Interviewer: Which surface of the target does the binder cover?

Designer: A mostly helical face of a bacterial DUF2249 domain-containing protein, with a hydrophobic patch bordered by polar and charged side chains. Every effect described here comes from assessing the interface in a predicted structure, so structures and outcomes are computed, not measured.

Interviewer: The target sequence is: MSDPVATVVLDVSSLPAPEPFERIIAALSELSPEGCLRVEHRREPFPLYPFLERAGYSWSVQRASQPMDPAIVLLIWKNPTAGSVRP

The starting nanobody is: QVQLVESGGGLVQPRGSLRLSCAASGFTSSIFEVSWYRQAPGKEREMVSTIKIRGGNTNYSDSVKGRFTISRDNAKNTVYLHMNSLKPEDTAVYYCNALLLFNDPWGQGTQVTVSS

Folding the sequences together gives this model.
């Protein structure tokens, strides 16, 4: 129903390419099974989504509606069901 | 440009043990996760165990929990599957798989046969 609450926050909005991807991947590799990673980004990271799907993560994307909000907030969490990622 | 080679399969008696190896070469620093899968004759390929290379988190299917252990040796770029208390239903071709950002290469497989 609702998105999980972030347990780890990562702001990559000021990092030059390709460092945002590297930081996100590193954070995901260390995220606990119950954890939720909040990524604050300056643009939507479309190339990341096929990886998230293959790795068995769910995510949501929020775009800024206020000038002071991050342009993009991406929440990422591991699917909690017993189903395994298909080969 | 990551290649995986499995080894260590063979014929073993019930309640026996084997250690499988998945040796990685190429740009191995880019590997996010290594998984072992298996496929028995007439069955679909199923996940056995996973390990995240950087964080070390592991996962196991219910059918192998408590009997199999996945581990890594980063100096050798190798992931191991330690299989104990083997049963005839563990008979399968075992494959390793590496998850990278843009692809997920497979090894060729190694046969494990547990005699009945």
């Amino acid at each position: 129903m609702s998105d999980p609450v972030a347990t780890v926050v990562l702001d990559v909005s000021s990092l030059p390419a390709p460092e945002p991807f590297e930081r996100i991947i590193a954070a995901l590799s260390e995220l606990s099974p119950e954890g939720c990673l909040r990524v604050e980004h300056r643009r939507e990271p479309f190339p990341l989504y096929p990886f998230l799907e293959r790795a068995g993560y769910s995510w949501s994307v929020q775009r800024a509606s206020q000038p002071m909000d991050p342009a993009i907030v991406l929440l990422i969490w591991k699917n909690p069901t017993a189903g395994s990622v298909r080969p | 440009q990551v290649q995986l080679v499995e080894s260590g399969g063979g014929l073993v008696q019930p309640r026996g043990s084997l250690r499988l190896s998945c040796a990685a070469s190429g740009f191995t620093s880019s590997i996010f996760e290594v998984s072992w899968y298996r496929q028995a004759p007439g069955k679909e390929r199923e996940m056995v165990s996973t390990i995240k290379i950087r964080g070390g988190n592991t996962n196991y299917s219910d059918s192998v929990k408590g009997r199999f252990t996945i581990s890594r040796d980063n100096a050798k770029n190798t992931v191991y599957l330690h299989m104990n208390s083997l049963k005839p239903e563990d008979t399968a071709v075992y494959y390793c798989n590496a998850l990278l950002l843009f692809n997920d290469p497979w090894g060729q497989g190694t046969q494990v046969t547990v005699s009945s």

How do they meet?

Designer: Numbering runs sequentially along each chain, without an antibody scheme. The binder's Phe32, in CDR1, rests on the target's Ile25, Leu28, Ser29, Phe51 and Tyr57. CDR2 lies along the target's Ser29 to Leu31, while CDR3 covers its Phe51 and hydrogen-bonds to its Arg54.

Interviewer: Take the binder's CDR2. What about histidine in place of Arg54 and phenylalanine in place of Gly55?

Designer: The predicted effect is negative. The binder's Arg54 forms a salt bridge with the target's Glu30, which a mostly neutral histidine is unlikely to keep, and Gly55 only grazes the target. The variant has no reliable placement, so its new contacts are unknown.

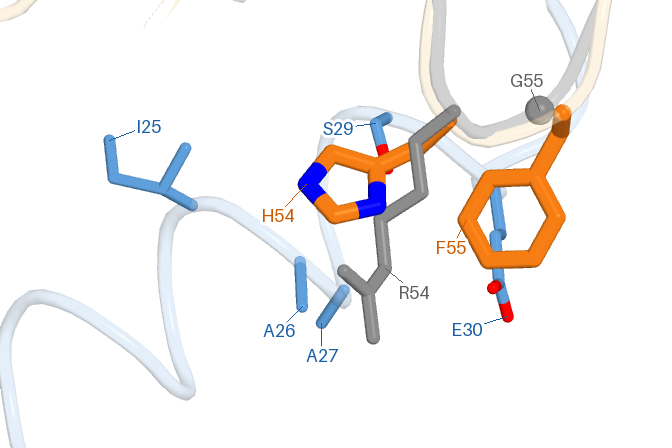
Histidine 54 and phenylalanine 55 overlaid on the earlier pose near target Ser29 and Glu30, with old side chains gray, new ones orange and target residues blue. In every panel, a dashed line is a polar contact in that particular model; a bond that most other predictions lack is treated as absent in the text.

Interviewer: In CDR3, tyrosines in place of Leu99 and Phe102?

Designer: Strongly negative, with no dependable pose. Leu99 sits against the target's Phe51, Arg54 and Ala55, where a larger, more polar ring may fit poorly. Phe102 merely brushes the target's Pro47 and Arg54, but either swap could be responsible.

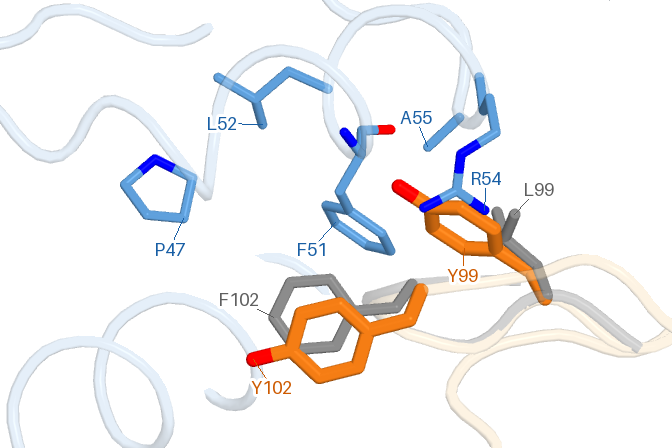
Tyrosines 99 and 102 overlaid on the earlier pose near target Pro47, Phe51 and Arg54.

Interviewer: Asparagine in place of Leu100, and methionine in place of Leu101?

Designer: The effect is negative, and the placement becomes uncertain. Both leucines hydrogen-bond through their backbone to the target's Arg54, and Leu101 also touches its Phe51. Methionine stays hydrophobic, but may fill that space less well.

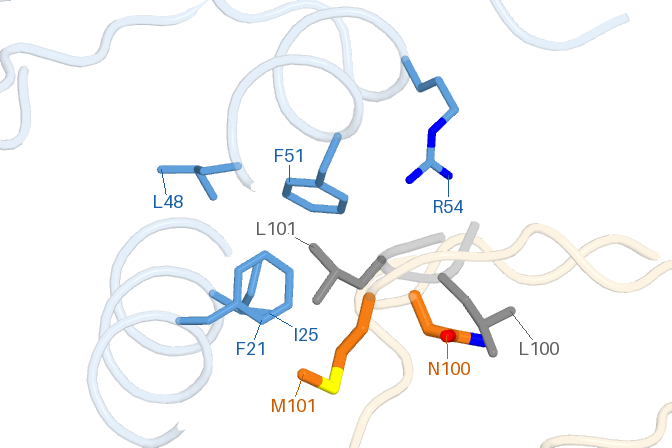
Asparagine 100 and methionine 101 near target Phe21, Phe51 and Arg54.

Interviewer: Glutamate in place of Leu100, aspartate in place of Leu101 and glutamate in place of Phe102?

Designer: That has a large negative effect and leaves no trustworthy pose. Acids might seem to suit the target's Arg54, but position 101 faces its Phe51, where burying a charge is probably costly.

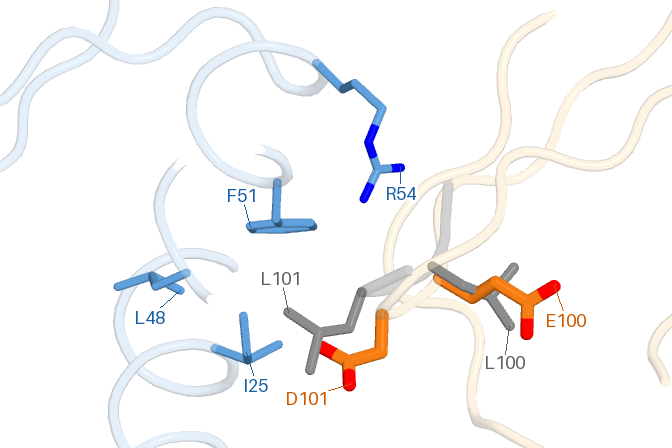
Glutamate 100 and aspartate 101 overlaid on the earlier pose near target Leu48, Phe51 and Arg54.

Interviewer: Lysine in place of Glu33 in CDR1, with glycine in place of Arg54 in CDR2?

Designer: The predicted effect is positive, making this the best design so far. The salt bridge to the target's Glu30 goes, but Gly54 makes a backbone hydrogen bond to the target's Ser29. So does the binder's Phe32, which also reaches the target's Ala55, and the binder's Lys52 bonds to the target's Leu31 backbone. Losing a long side chain may let CDR2 settle closer. Glu33 had no steady contact and Lys33 lies near the target's like-charged Lys78, so its contribution is unclear.

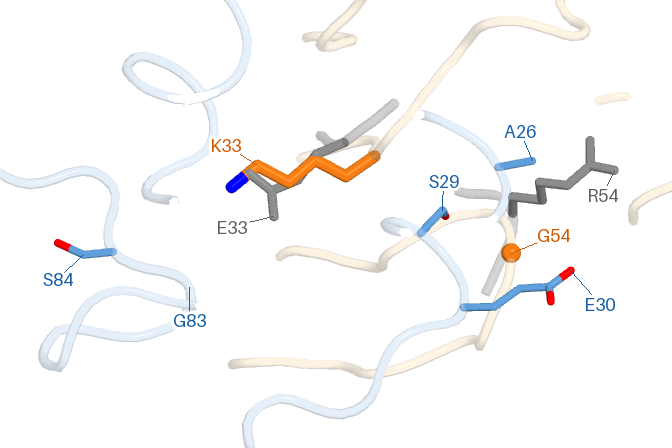
Glycine 54 and lysine 33 with target Ala26, Ser29 and Glu30.

Interviewer: On that design, tyrosine in place of Ser30, leucine in place of Phe32 and asparagine in place of Gly55?

Designer: A strongly negative effect, without a reliable pose. The binder's Ser30 only skims the target's Ile25, whereas Phe32 covers the hydrophobic patch and Gly55 pairs backbones with the target's Ser29. Tyrosine might crowd the edge, but the swaps can't be separated.

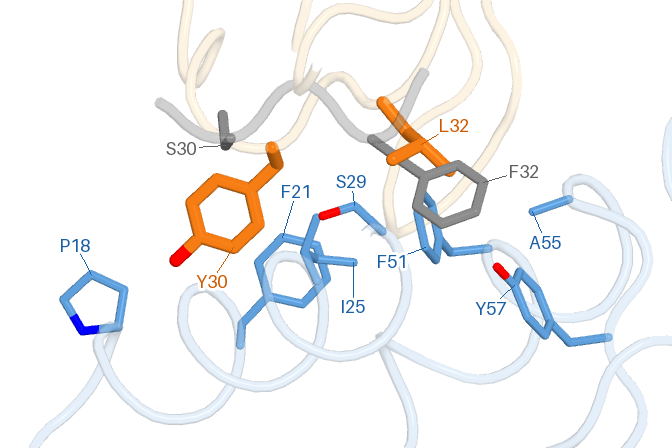
Tyrosine 30 and leucine 32 near target Ile25, Ser29 and Phe51.

Interviewer: Tyrosine in place of Phe102, and leucine in place of Asp104?

Designer: The effect is strongly negative. In the best design so far, Phe102 rests on the target's Pro47 and Asp104 forms a salt bridge with its Arg54. Leucine cannot supply that charge, which may help explain why no convincing pose emerges.

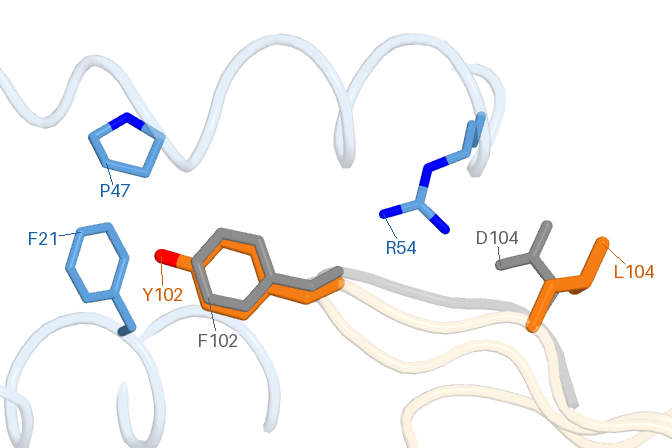
Tyrosine 102 and leucine 104 overlaid on the earlier pose near target Pro47 and Arg54.

Interviewer: Isoleucine in place of Phe32, and glutamine in place of Leu99?

Designer: This has a large negative effect, with the placement unresolved. Both original residues touch the target's Phe51 and Ala55. Isoleucine branches next to the backbone and glutamine is polar, so both may cover that patch poorly.

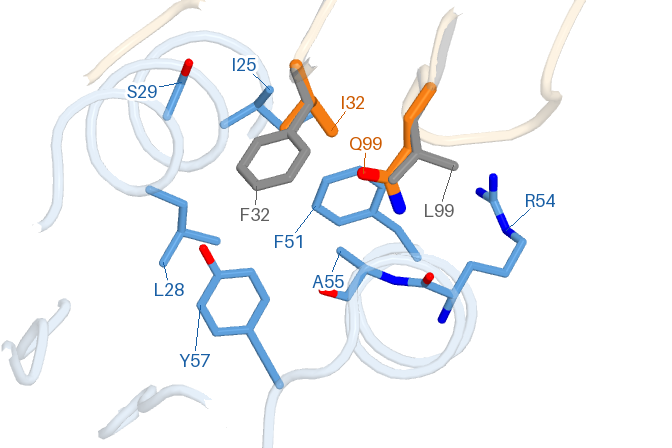
Isoleucine 32 and glutamine 99 overlaid on the earlier pose near target Phe51, Ala55 and Tyr57.

Interviewer: Lysine in place of Gly54, and leucine in place of Phe102?

Designer: Strongly negative, and no pose can be trusted. Lysine restores a long side chain where Gly54 bonds to the target's Ser29, while leucine removes the ring from the target's Pro47. Either could unsettle the fit.

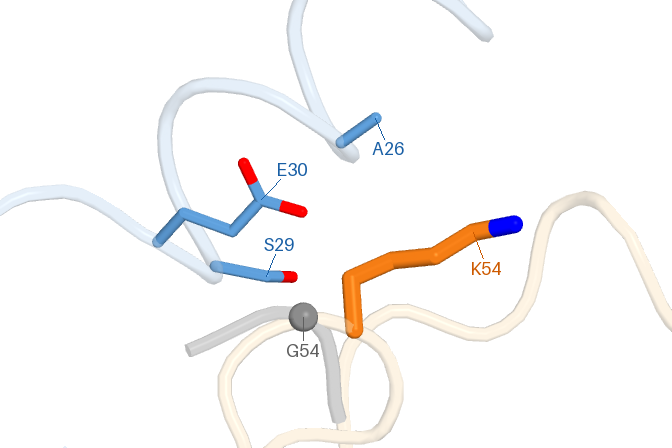
Lysine 54 near target Ala26, Ser29 and Glu30.

Interviewer: Lysine in place of Leu101, and isoleucine in place of Asp104?

Designer: The predicted effect is large and negative. Leu101 now nestles among the target's Phe21, Ile25, Leu48 and Phe51, an unwelcoming place for a charge, and isoleucine cannot replace Asp104's salt bridge. That is inference, since the variant has no dependable pose.

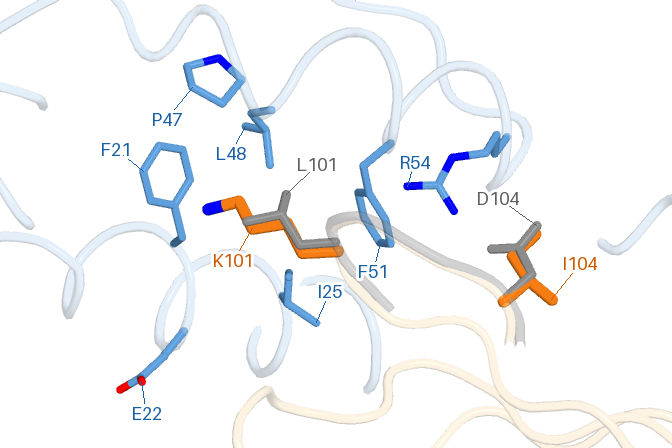
Lysine 101 and isoleucine 104 overlaid on the earlier pose near target Phe21, Phe51 and Arg54.

Interviewer: Tyrosine in place of Leu100, and histidine in place of Asn103?

Designer: The effect is about neutral, so the swaps aren't kept. Position 100 retains its backbone bond to the target's Arg54, which 103 still only grazes, suggesting these side chains matter little. Elsewhere, the binder's Ser29 gains a hydrogen bond to the target's Glu22, while the binder's Phe32 and Lys52 lose theirs.

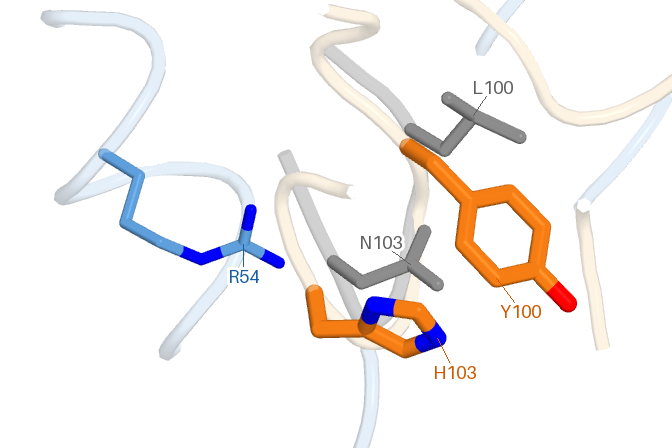
Tyrosine 100 and histidine 103 beside target Arg54.

Interviewer: Asparagine in place of Gly55, and arginine in place of Asn57?

Designer: It comes out negative. Asn55 keeps the backbone pairing and adds hydrogen bonds to the target's Ser29 and Glu30 backbone. Arg57 leans on the target's Pro33, which Asn57 hardly reached. The contacts grow, so they don't explain the decline.

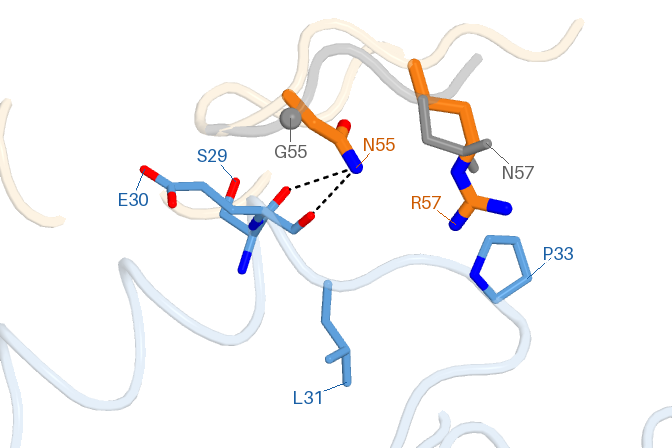
Asparagine 55 and arginine 57 near target Ser29, Glu30 and Pro33.

Interviewer: Serine in place of Ile53, asparagine in place of Gly55 and aspartate in place of Leu100?

Designer: The predicted effect is essentially nil, and the best design so far stands. Positions 53 and 55 lose their backbone bonds to the target's Ser29, as does the binder's Phe32. Possibly in compensation, Asn55 meets the target's Glu30 and CDR1 gains contacts with the target's Pro18 and Glu22. Asp100 keeps the backbone bond to the target's Arg54.

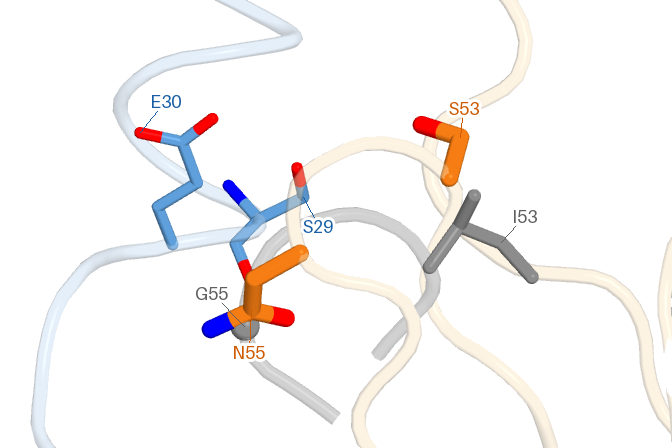
Serine 53 and asparagine 55 near target Ser29 and Glu30.

Interviewer: Threonine in place of Phe32, and tyrosine in place of Gly55?

Designer: A large negative effect, with no credible placement. Small, polar threonine probably leaves the target's Leu28 and Phe51 poorly covered, and tyrosine adds bulk where Gly55 meets the target's Ser29 backbone.

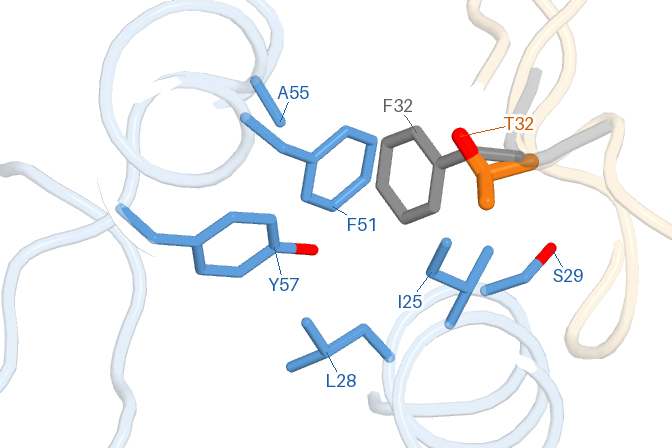
Threonine 32 overlaid on the earlier pose near target Leu28, Phe51 and Tyr57.

Interviewer: Leucine in place of Phe32, tyrosine in place of Lys52 and aspartate in place of Asn59?

Designer: The effect is positive, and this becomes the best design so far. Leu32 covers less than phenylalanine but holds the target's Leu28, Ser29 and Phe51. Tyr52 gives up lysine's bonds to the target's backbone, yet lies against the target's Ser29 and Lys78 and hydrogen-bonds to that lysine. A neutral ring plausibly suits this positive neighbor better. Position 59 has no steady contact either way. No single swap can take the credit, but leucine at 32 is evidently tolerable in this company.

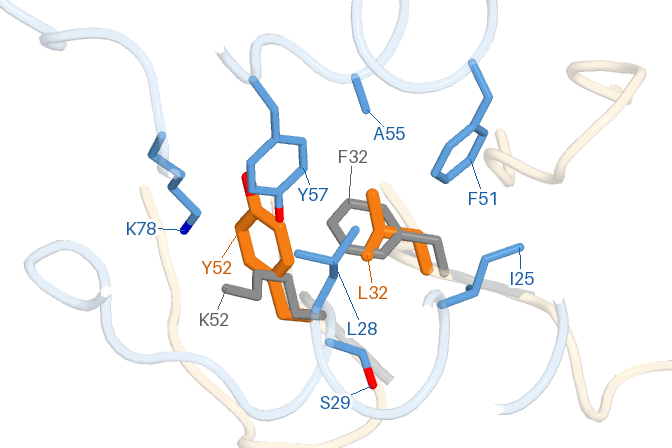
Leucine 32 and tyrosine 52 with target Leu28, Ser29, Phe51 and Lys78.

Interviewer: Building on that, tyrosine in place of Asn57 and serine in place of Asn103?

Designer: Positive, so both are carried forward. The binder's Asn57 bonded to the target's Leu31 backbone and touched its Pro33; tyrosine instead spreads across the target's Leu31, Ser32 and Pro33. That broader cover may outweigh the lost bond, and the one Tyr52 loses to the target's Lys78. Position 103 still just skims the target's Arg54.

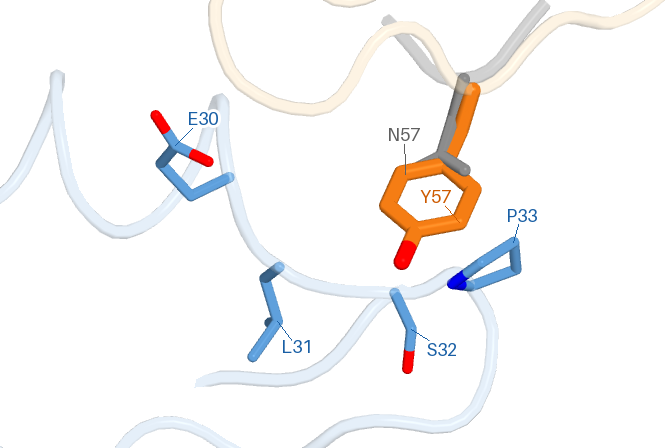
Tyrosine 57 beside target Leu31, Ser32 and Pro33.

Interviewer: Leucine in place of Gly55, and aspartate in place of Ser103?

Designer: The predicted effect is strongly negative. Leu55 keeps the backbone bond to the target's Ser29 and adds contact with its Glu30, while Asp103 makes no salt bridge with the target's Arg54. These contacts don't account for such a drop; loop strain from replacing glycine is one possibility.

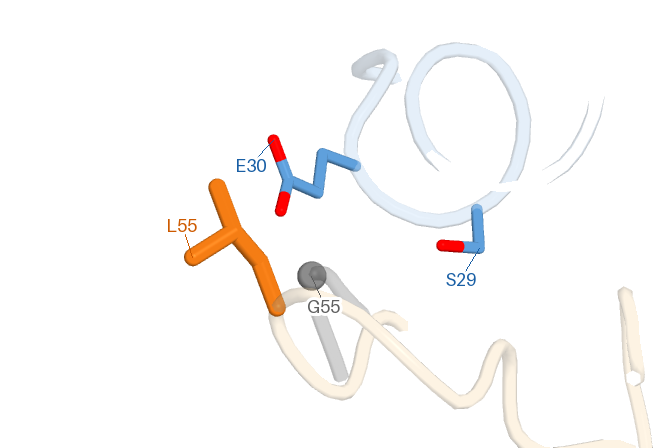
Leucine 55 near target Ser29 and Glu30.

Interviewer: Tyrosine in place of Leu32, and glutamine in place of Lys33?

Designer: That has a large negative effect. The binder's Tyr32 keeps leucine's contacts, adds the target's Ala55 and hydrogen-bonds to the target's Tyr57 and Lys78. Gln33 loses lysine's faint touch on that alanine. The binder's Ser30 gains contacts, but Tyr52 comes off the target's Lys78. The hydroxyl at 32 may displace it, though the cause is uncertain.

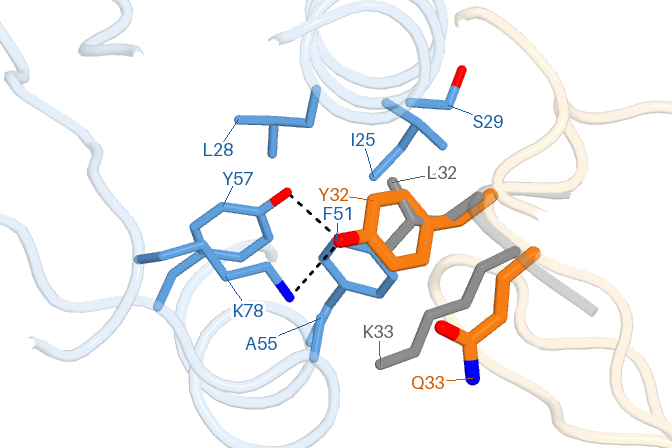
Tyrosine 32 and glutamine 33 near target Phe51, Tyr57 and Lys78.

Interviewer: Isoleucine in place of Tyr52, isoleucine in place of Gly54 and asparagine in place of Tyr57?

Designer: Strongly negative, with no reliable pose. This strips the rings from the target's Lys78 and Pro33 and puts a branched side chain beside its Ser29, probably undoing much of CDR2's fit.

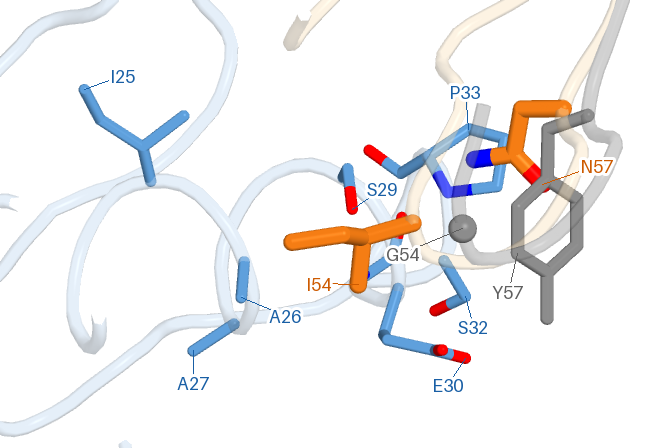
Isoleucine 54 and asparagine 57 overlaid on the earlier pose near target Ser29, Leu31 and Pro33.

Interviewer: Which design is best overall?

Designer: The one carrying Leu32, Lys33, Tyr52, Gly54, Tyr57, Asp59 and Ser103. It is predicted to be far better than the start, with a confidently modelled interface.

Its sequence is: QVQLVESGGGLVQPRGSLRLSCAASGFTSSILKVSWYRQAPGKEREMVSTIYIGGGYTDYSDSVKGRFTISRDNAKNTVYLHMNSLKPEDTAVYYCNALLLFSDPWGQGTQVTVSS

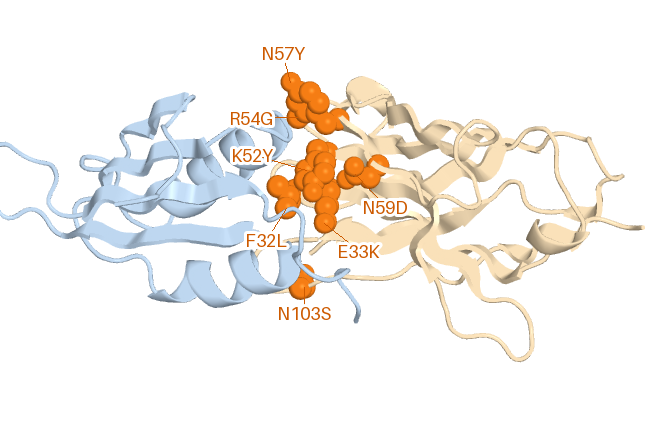
The whole final complex, with the target pale blue, the binder pale orange and side chains that differ from the start as orange spheres.

Interviewer: What does this target want from a binder?

Designer: The predictions favor hydrophobic cover around the target's Phe51, from binder leucines at 32, 99 and 101, with phenylalanine at 102 on the target's Pro47. In CDR2, they favor glycines at 54 and 55, whose backbones bond to the target's Ser29, flanked by tyrosines at 52 and 57 against the target's Lys78 and Leu31 to Pro33. The target's Arg54 is held by the binder's backbone at 100 and 101, and the side chain at 100 can vary.

They disfavor charged or polar replacements at binder positions 32, 99 and 101, large side chains at 54 and 55, and hydrophobic replacements for Asp104. Extra contacts alone don't ensure improvement. Because swaps always come in groups, each single-position preference remains an inference.